# Substitutions in an antibody Fv against a bacterial plasmid stabilization protein

The surface covered by this antibody Fv is a mostly helical face of a bacterial plasmid stabilization protein. Phenylalanines and aliphatic side chains lie beside acidic and other polar residues, with a short loop and part of a strand completing the site.

Target sequence: MLVEFIEPASLELDDAIEYYNLQSAGLGFNFFDEVLETINLISLFPAIWSPNSNNTRKAVLSKFPFNLIYTILEEKIFIIAVAHQHREPEYWIDRMKE

Starting Fv: VH: EVQLVESGGGLIQPGGSLRLSCAASGFLLNLVPMSWVRQAPGKGLEWVSVIDKDGKTYYADSVKGRFTISRDNSKNTLYLQMSSLRAEDTAVYYCARSLLKSLSYWGQGTMVTVSS VL: DIQMTQSPFTLSASVGDRVTITCRASQSIGNDLNWYQQKPGKAPKLLIYAADKLMSGVPSRFSGSESGTDFTLTISSLQPEDFATYYCQQLINNIITFGQGTKVEIK

The two are predicted to dock like this:
Amino acid sequence: MLVEFIEPASLELDDAIEYYNLQSAGLGFNFFDEVLETINLISLFPAIWSPNSNNTRKAVLSKFPFNLIYTILEEKIFIIAVAHQHREPEYWIDRMKE
Amino acid sequence: EVQLVESGGGLIQPGGSLRLSCAASGFLLNLVPMSWVRQAPGKGLEWVSVIDKDGKTYYADSVKGRFTISRDNSKNTLYLQMSSLRAEDTAVYYCARSLLKSLSYWGQGTMVTVSS
Amino acid sequence: DIQMTQSPFTLSASVGDRVTITCRASQSIGNDLNWYQQKPGKAPKLLIYAADKLMSGVPSRFSGSESGTDFTLTISSLQPEDFATYYCQQLINNIITFGQGTKVEIK
């Protein structure tokens, strides 16, 4: 199944990668690799993570305190947010109109 | 596990055409920029082309107009269509995945030989 | 449009030596310079990104630095596994350019 980032989620991904690379050399690459692996799993098994709110699902990264918020529309997957676990719940809700 | 496997190399005569493939596994290749890089025998690395995540393409001057980079997202495969091949195109061709303006992961390459 | 001049082309050294490789950009590129290691018969491997940031798993004897348009890769104490060819690389306006390479050989 094809996967796309909406623009706000793409920006959040870039910001998180830069953040981790500033914290420790190479860490942003490790973060990005886990994000890509998680998305690959979502593409193969779109329903593998539990339903979240508002027709979304929340994929939980194992090595980093981040979640991928995604939705399934017309046999395509959209990544709505790359969210730190301590962000306000559903801060991304207005993105669901895109 | 991330893998990039190039194929389609071989011996071809000058003026000929050849399509290289790079099969990706362990990640979706349309989410990152993907490049072709070549290395002539005994020579240094030469960047050939990139396709970004939005599908925009860029080429080195040495191949512009002769080579076309593309991808098939349903097969998770990157392609390099080469035409009007010349002897100086003889090289090992690598596909590579980009992150942070660097080529963070490379395949093992496929050899293209352009010779009479 | 941007030229990367890498020097030396070949460097002979012994195990334990301090090795320095230089890459000069023809114009300012900020810290957008990367270093790769390539062993014979293998694909290149990314060592350093953003001029001075080590990839995960790269030994601490490798370091990168920048001064203006001059970039340096240093190996503080050369080990047997470090005999390889090294390349610098930049990206500007979606165009990637490599240096010519530096082959580090056993003396």

All structures here are models, and every verdict on binding is a prediction drawn from the modelled interface, not a measurement. Binder residues are marked VH or VL and numbered sequentially along each chain, without an antibody numbering scheme. Each mutant is built on and compared with the parent, the best design up to that point.

## 1. VH Leu31 to Tyr

VH Leu31, in CDR-H1, rests against target Phe5, Leu36 and Ile39. With tyrosine there, the mutant is predicted to bind far more weakly. No reliable bound arrangement emerges, so the new contacts are unknown. A bulky ring with a polar tip may fit this hydrophobic patch poorly.

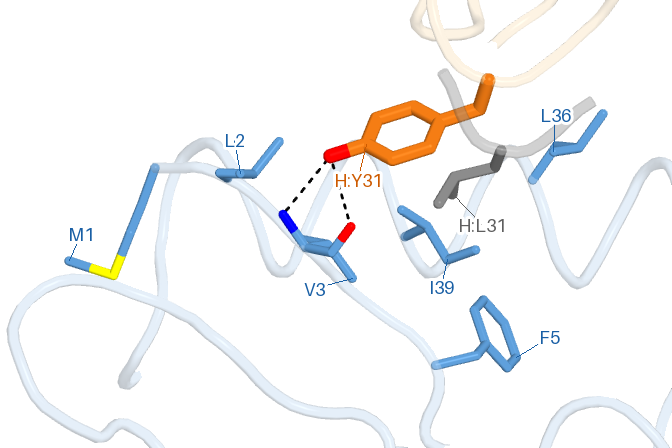
VH Leu31 to Tyr near target Phe5, Leu36 and Ile39, with the old side chain gray, the new one orange and target residues blue. Here and below, any dashes link polar atoms that lie close in one sampled model; some don't hold up in repeat predictions, and the text doesn't count them.

## 2. VH Val32 to Arg and VH Ser98 to Phe

VH Val32 in CDR-H1 touches target Phe32 and Leu36, while VH Ser98 in CDR-H3 has no consistent partner. The mutant scores far below the parent, and its placement on the target is uncertain. A buried charge or a crowded loop could be responsible.

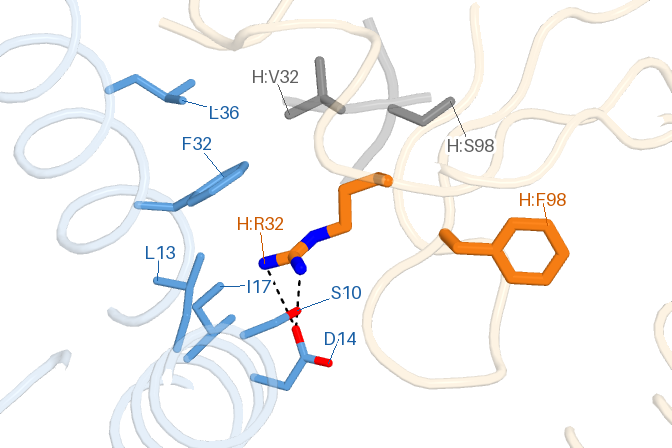
VH Val32 to Arg and VH Ser98 to Phe, with target Asp14, Ile17, Phe32 and Leu36.

## 3. VH Leu28 to Ile

In CDR-H1, VH Leu28 lies against target Val3 and Ser43. Predicted affinity is much lower with isoleucine, and the model settles on no dependable complex. The side chains are isomers, so the likely problem is shape: isoleucine branches closer to the backbone.

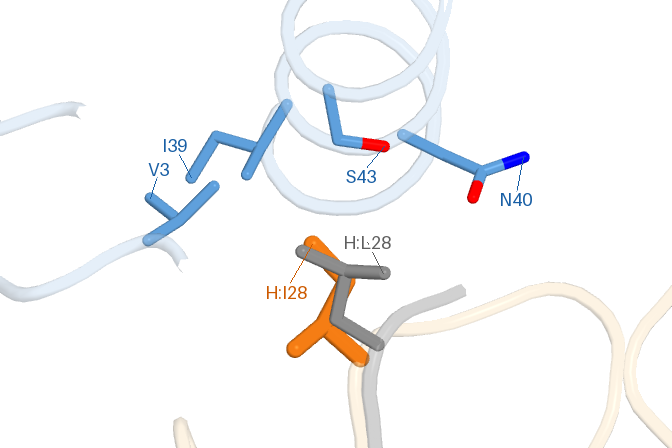
VH Leu28 to Ile beside target Val3, Ile39, Asn40 and Ser43.

## 4. VL Tyr49 to Lys and VL Leu54 to Val

The framework residue VL Tyr49 touches target Asn21, Gly26 and Phe29, hydrogen bonding to Asn21 and the Gly26 backbone. VL Leu54 in CDR-L2 grazes target Ala25 and Gly26. Predicted affinity is essentially unchanged, and the parent stays.

VL Lys49 keeps only target Phe29, VL Val54 makes no lasting contact, and VH Leu100 gains target Phe32. The lost hydrogen bonds appear either dispensable or compensated.

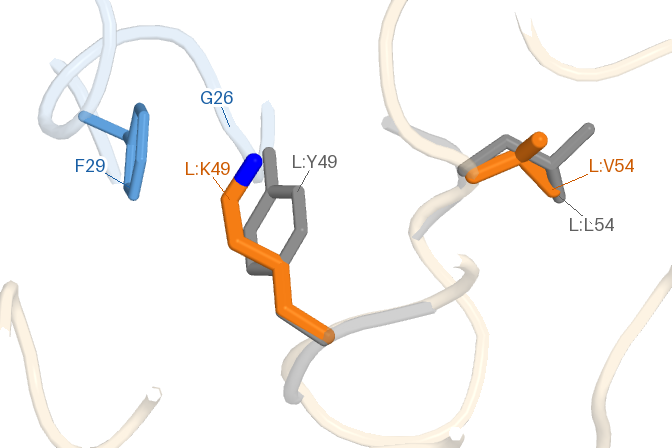
VL Tyr49 to Lys and VL Leu54 to Val near target Gly26 and Phe29, with the old binder overlaid on the new pose.

## 5. VL Tyr49 to Phe

This substitution removes just the hydroxyl through which VL Tyr49 bonds to target Asn21 and Gly26. The mutant is predicted to bind more tightly and becomes the parent. The ring still meets target Gly26 and Phe29, suggesting that here the hydrogen bonds do not repay the cost of taking the hydroxyl out of water.

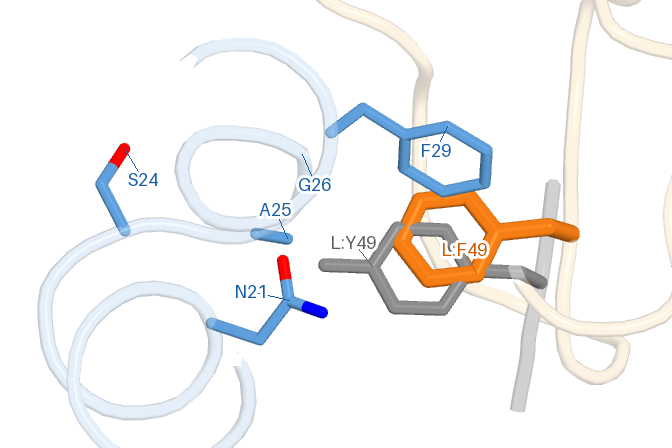
VL Tyr49 to Phe among target Asn21, Ala25, Gly26 and Phe29.

## 6. VH Phe27 to Tyr and VH Asn30 to Thr

Within CDR-H1, VH Phe27 brushes target Leu36 and Asn40, and VH Asn30 only just reaches target Val3. The mutant scores about level with the parent and is not kept. VH Tyr27 settles against target Leu36, while VH Thr30 has no regular partner. The effects may be small or may cancel.

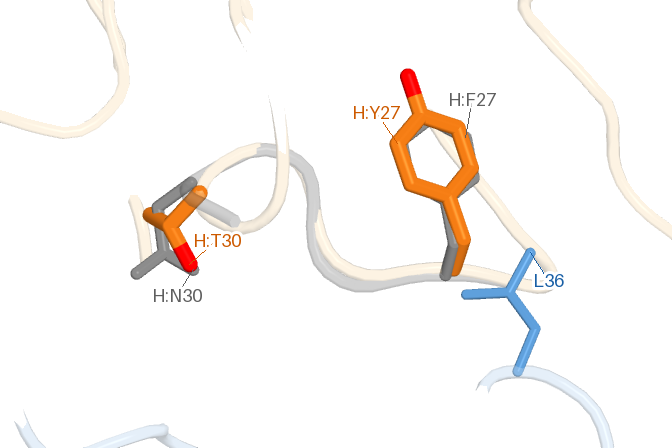
VH Phe27 to Tyr and VH Asn30 to Thr near target Leu36, with the old binder overlaid on the new pose.

## 7. VH Gly26 to Pro and VH Arg97 to Lys

VH Gly26 in CDR-H1 lightly touches target Leu36 and Asn40, and VH Arg97 in CDR-H3 forms a salt bridge with target Asp33. The pair is predicted to destabilize the complex greatly, leaving no trustworthy structure. Proline may distort the loop, or the shorter lysine may lose the bridge.

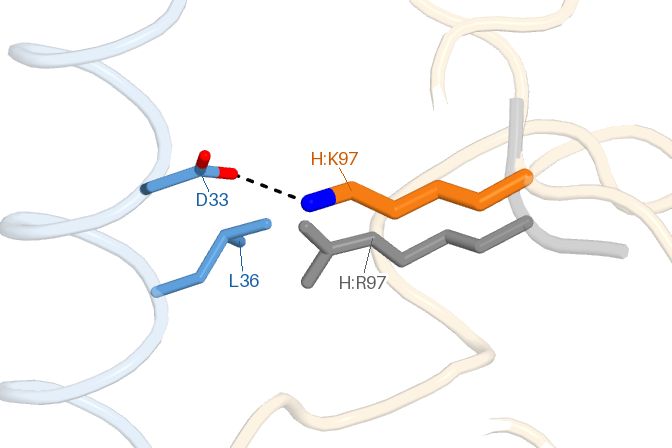
VH Arg97 to Lys beside target Asp33 and Leu36.

## 8. VH Gly26 to Arg and VL Ser56 to Gln

VH Gly26 skims target Leu36 and Asn40, while VL Ser56 in CDR-L2 has no persistent contact. Predicted affinity is higher, and both substitutions carry forward.

VH Arg26 forms a salt bridge with target Glu37. VL Gln56 hydrogen bonds to target Ser24 and the Ala25 backbone and lies against target Gly26. Longer side chains seem to reach unused polar partners, though their separate contributions are unknown.

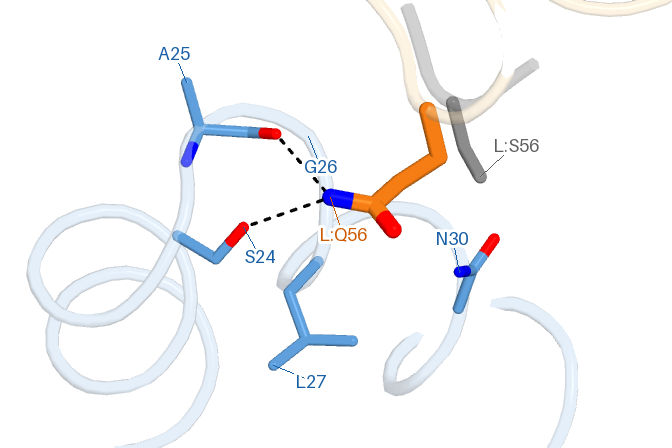
VL Ser56 to Gln beside target Ser24, Ala25, Gly26 and Leu27.

## 9. VH Leu31 to Ile and VL Lys53 to Phe

VH Leu31 contacts target Leu36 and Ile39, and VL Lys53 in CDR-L2 contacts target Ala25. The mutant is predicted to bind much more weakly.

Both new residues keep those partners, so their own contacts do not explain the drop. Indirect changes may contribute: VL Gln56 trades its hydrogen bonds to target Ser24 and Ala25 for target Asn30, and VH Ser102 leaves target Phe29.

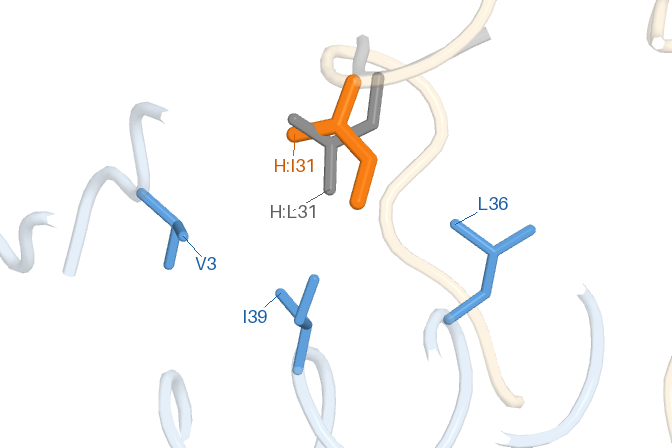
VH Leu31 to Ile with target Val3, Leu36 and Ile39.

## 10. VH Leu99 to Phe and VL Phe49 to Tyr

VH Leu99 in CDR-H3 sits against target Phe29 and Phe32. VL Phe49 now touches target Asn21, Ala25, Gly26 and Phe29. The pair is predicted to stabilize the complex, and the mutant becomes the parent.

VH Phe99 adds target Ile17, and VL Tyr49 recovers its hydrogen bonds. Meanwhile VH Leu100 loses target Ile17 and VH Ser102 loses target Phe29. A ring at VH 99 plausibly fills this hydrophobic cluster better, but that substitution is not tested alone.

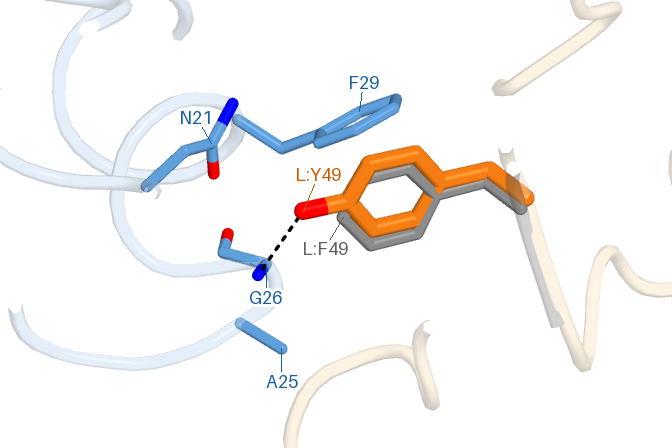
VL Phe49 to Tyr with target Asn21, Ala25, Gly26 and Phe29.

## 11. VH Phe27 to His and VH Phe99 to Tyr

VH Phe27 leans on target Leu36, and VH Phe99 on target Ile17, Phe29 and Phe32. This mutant scores far below the parent and cannot be placed reliably. Both substitutions bring polar atoms to nonpolar contacts, so either may be costly.

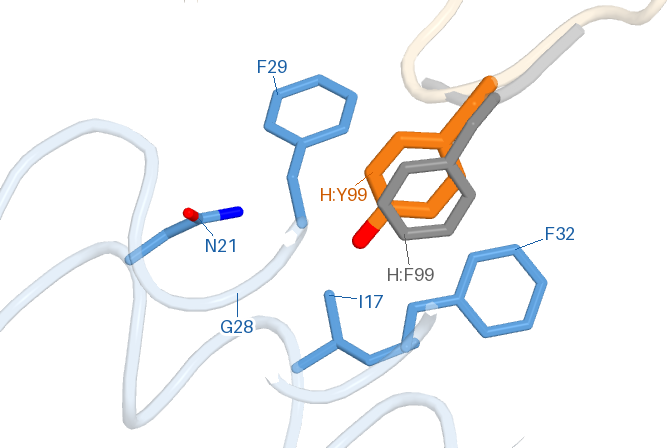
VH Phe99 to Tyr near target Ile17, Asn21, Phe29 and Phe32.

## 12. VH Phe99 to Arg

A charged chain replaces the ring that meets target Ile17, Phe29 and Phe32. Predicted affinity is much lower.

VH Arg99 keeps the phenylalanine contacts and forms a salt bridge with target Asp14, but loses target Ile17. VH Ser104 leaves target Phe29, and VL Gln56 loses its hydrogen bonds to target Ser24 and Ala25. The ion pair apparently cannot make up for the ring's hydrophobic fit.

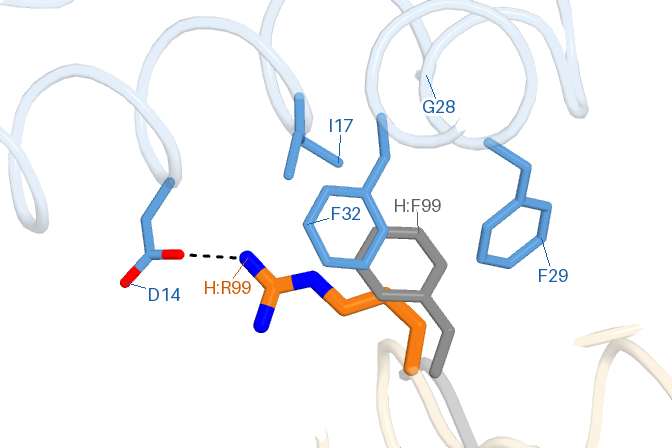
VH Phe99 to Arg among target Asp14, Ile17, Phe29 and Phe32.

## 13. VH Leu100 to Trp and VL Tyr49 to Thr

VH Leu100 in CDR-H3 and VL Tyr49 both touch target Phe29, and the tyrosine also bonds to target Asn21 and Gly26. The mutant is predicted to bind more weakly.

VH Trp100 lies against target Ile17 and Glu18 instead, and VL Thr49 has no stable contact. VH Phe99 gains target Gly28 and VH Tyr105 gains target Phe29, but VL Leu46 loses that ring and VL Gln56 loses its hydrogen bonds. The cost may come from a loosened VL side of the interface.

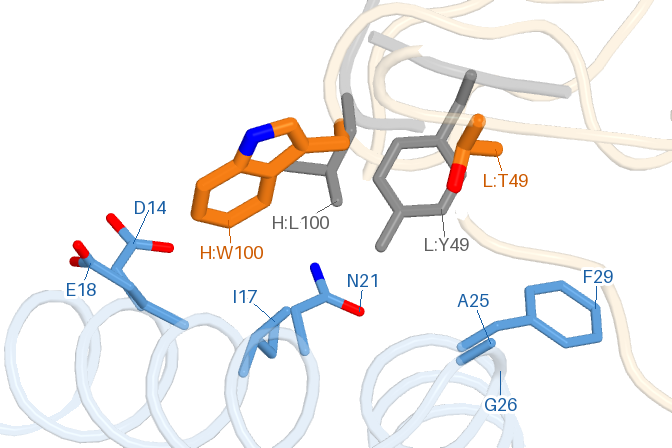
VH Leu100 to Trp and VL Tyr49 to Thr, with target Ile17, Glu18, Asn21 and Phe29.

## 14. VH Phe99 to Tyr and VL Leu54 to Ile

VH Phe99 nestles among target Ile17, Phe29 and Phe32, while VL Leu54 grazes target Ala25 and Gly26. The mutant scores below the parent. VH Tyr99 keeps the same partners and VL Ile54 still brushes target Ala25, so the contacts explain little. A hydroxyl in hydrophobic surroundings is a possible cause, consistent with mutant 11.

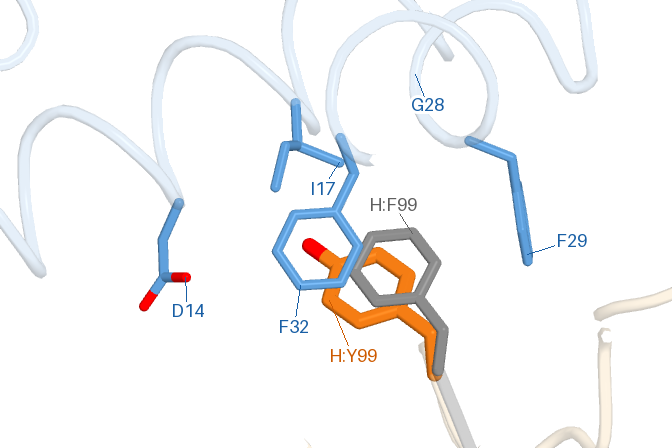
VH Phe99 to Tyr beside target Asp14, Ile17, Phe29 and Phe32.

## 15. VH Ser98 to Gly and VH Tyr105 to Lys

In CDR-H3, VH Ser98 has no regular target partner, while VH Tyr105 touches and hydrogen bonds to target Asp33. The mutant is predicted to bind more tightly and takes over as parent.

VH Lys105 forms a salt bridge with target Asp33, joining VH Arg97. Charge pairing is a plausible reason, although VH Gly98, still without a steady contact, could help by letting the loop adjust.

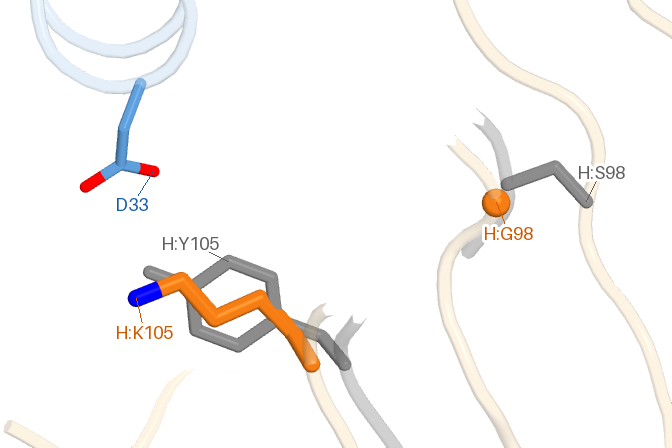
VH Tyr105 to Lys and VH Ser98 to Gly, with target Asp33.

## 16. VL Tyr49 to Phe and VL Gln56 to Ser

VL Tyr49 hydrogen bonds to target Asn21 and Gly26. VL Gln56 bonds to target Ser24 and Ala25 and touches target Gly26 and Leu27. Predicted affinity is lower.

VL Phe49 remains against the target without hydrogen bonds, while VL Ser56 only skims the loop. Since phenylalanine alone is favored in mutant 5, losing the glutamine is the likelier cause, though the parent has since changed.

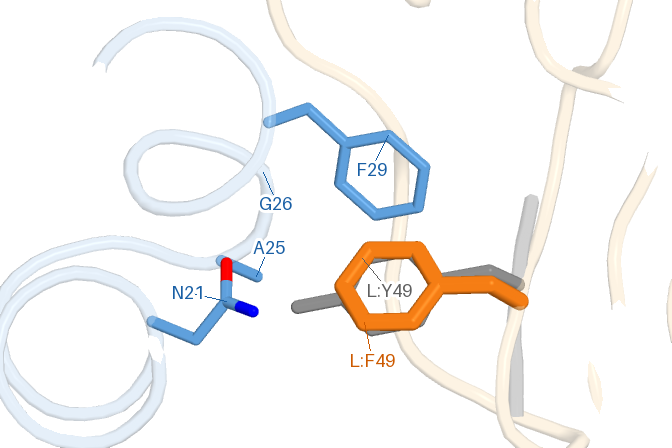
VL Tyr49 to Phe near target Asn21, Ala25, Gly26 and Phe29.

## 17. VH Arg26 to Gly and VL Gln56 to Ser

VH Arg26 pairs with target Glu37, and VL Gln56 engages the target loop from Ser24 to Leu27. Restoring the starting residues is predicted to destabilize the complex sharply. Only glancing contacts remain at either position. The drop exceeds that of mutant 16, which shares the serine, suggesting that the arginine's salt bridge contributes in its own right.

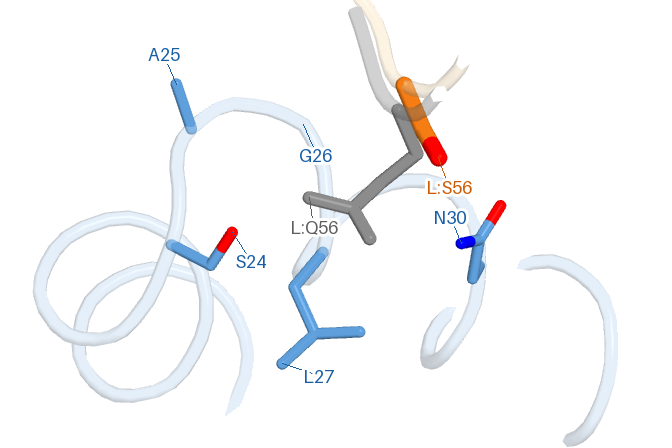
VL Gln56 to Ser beside target Ser24, Ala25, Gly26 and Leu27.

## 18. VH Phe27 to Asp and VL Tyr49 to Phe

VH Phe27 covers target Leu36, and VL Tyr49 meets target Asn21, Gly26 and Phe29. The mutant scores far below the parent.

VL Phe49 contacts target Ala25, Gly26 and Phe29. VH Asp27 hardly reaches target Leu36, and VH Val32 loses it. The VH Ser25 backbone gains a hydrogen bond to target Asn40, and VH Arg97 gains target Phe32. Aspartate is the likelier culprit, since it replaces hydrophobic cover with negative charge near an acidic helix.

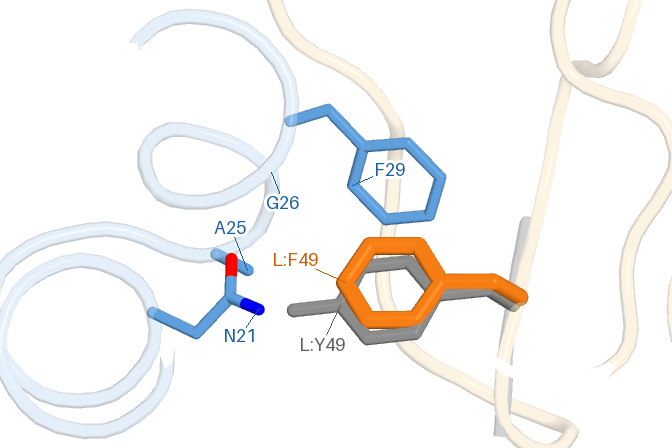
VL Tyr49 to Phe alongside target Asn21, Ala25, Gly26 and Phe29.

## The resulting design and what the target wants

Mutant 15 is the best design overall and is predicted to bind far more tightly than the starting Fv. It carries VH Gly26 to Arg, VH Ser98 to Gly, VH Leu99 to Phe, VH Tyr105 to Lys and VL Ser56 to Gln, with VL Tyr49 back as it began.

Final Fv: VH: EVQLVESGGGLIQPGGSLRLSCAASRFLLNLVPMSWVRQAPGKGLEWVSVIDKDGKTYYADSVKGRFTISRDNSKNTLYLQMSSLRAEDTAVYYCARGFLKSLSKWGQGTMVTVSS VL: DIQMTQSPFTLSASVGDRVTITCRASQSIGNDLNWYQQKPGKAPKLLIYAADKLMQGVPSRFSGSESGTDFTLTISSLQPEDFATYYCQQLINNIITFGQGTKVEIK

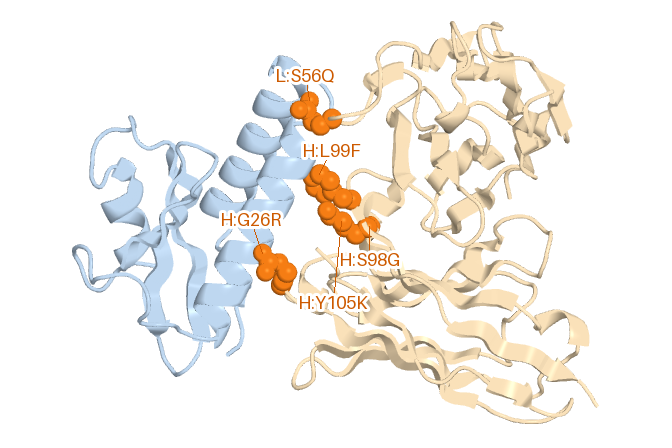
The whole final complex, with the target pale blue, the binder pale orange and side chains that differ from the start as orange spheres.

The predictions favor a closely fitted hydrophobic center. Phenylalanine at VH 99 spans target Ile17, Phe29 and Phe32, while VH Leu100, VH Ser104, VL Leu46, VL Tyr49 and VL Met55 surround target Phe29. Either tyrosine or phenylalanine can serve at VL 49. In CDR-H1, VH Phe27, VH Leu31 and VH Val32 cover target Leu36, and VH Leu28 meets target Val3 and Ser43.

Around that center, they favor long side chains with polar partners: VH Arg97 and VH Lys105 at target Asp33, VH Arg26 at target Glu37, and VL Gln56 at target Ser24 and Ala25.

They most clearly disfavor isoleucine at VH 28, tyrosine at VH 31 and arginine at VH 99, each tested alone. Paired substitutions also caution against tyrosine at VH 99, charge at VH 27 or VH 32, and shortening VH Arg26 or VL Gln56. Salt bridges appear to help predicted binding when they leave the hydrophobic center intact.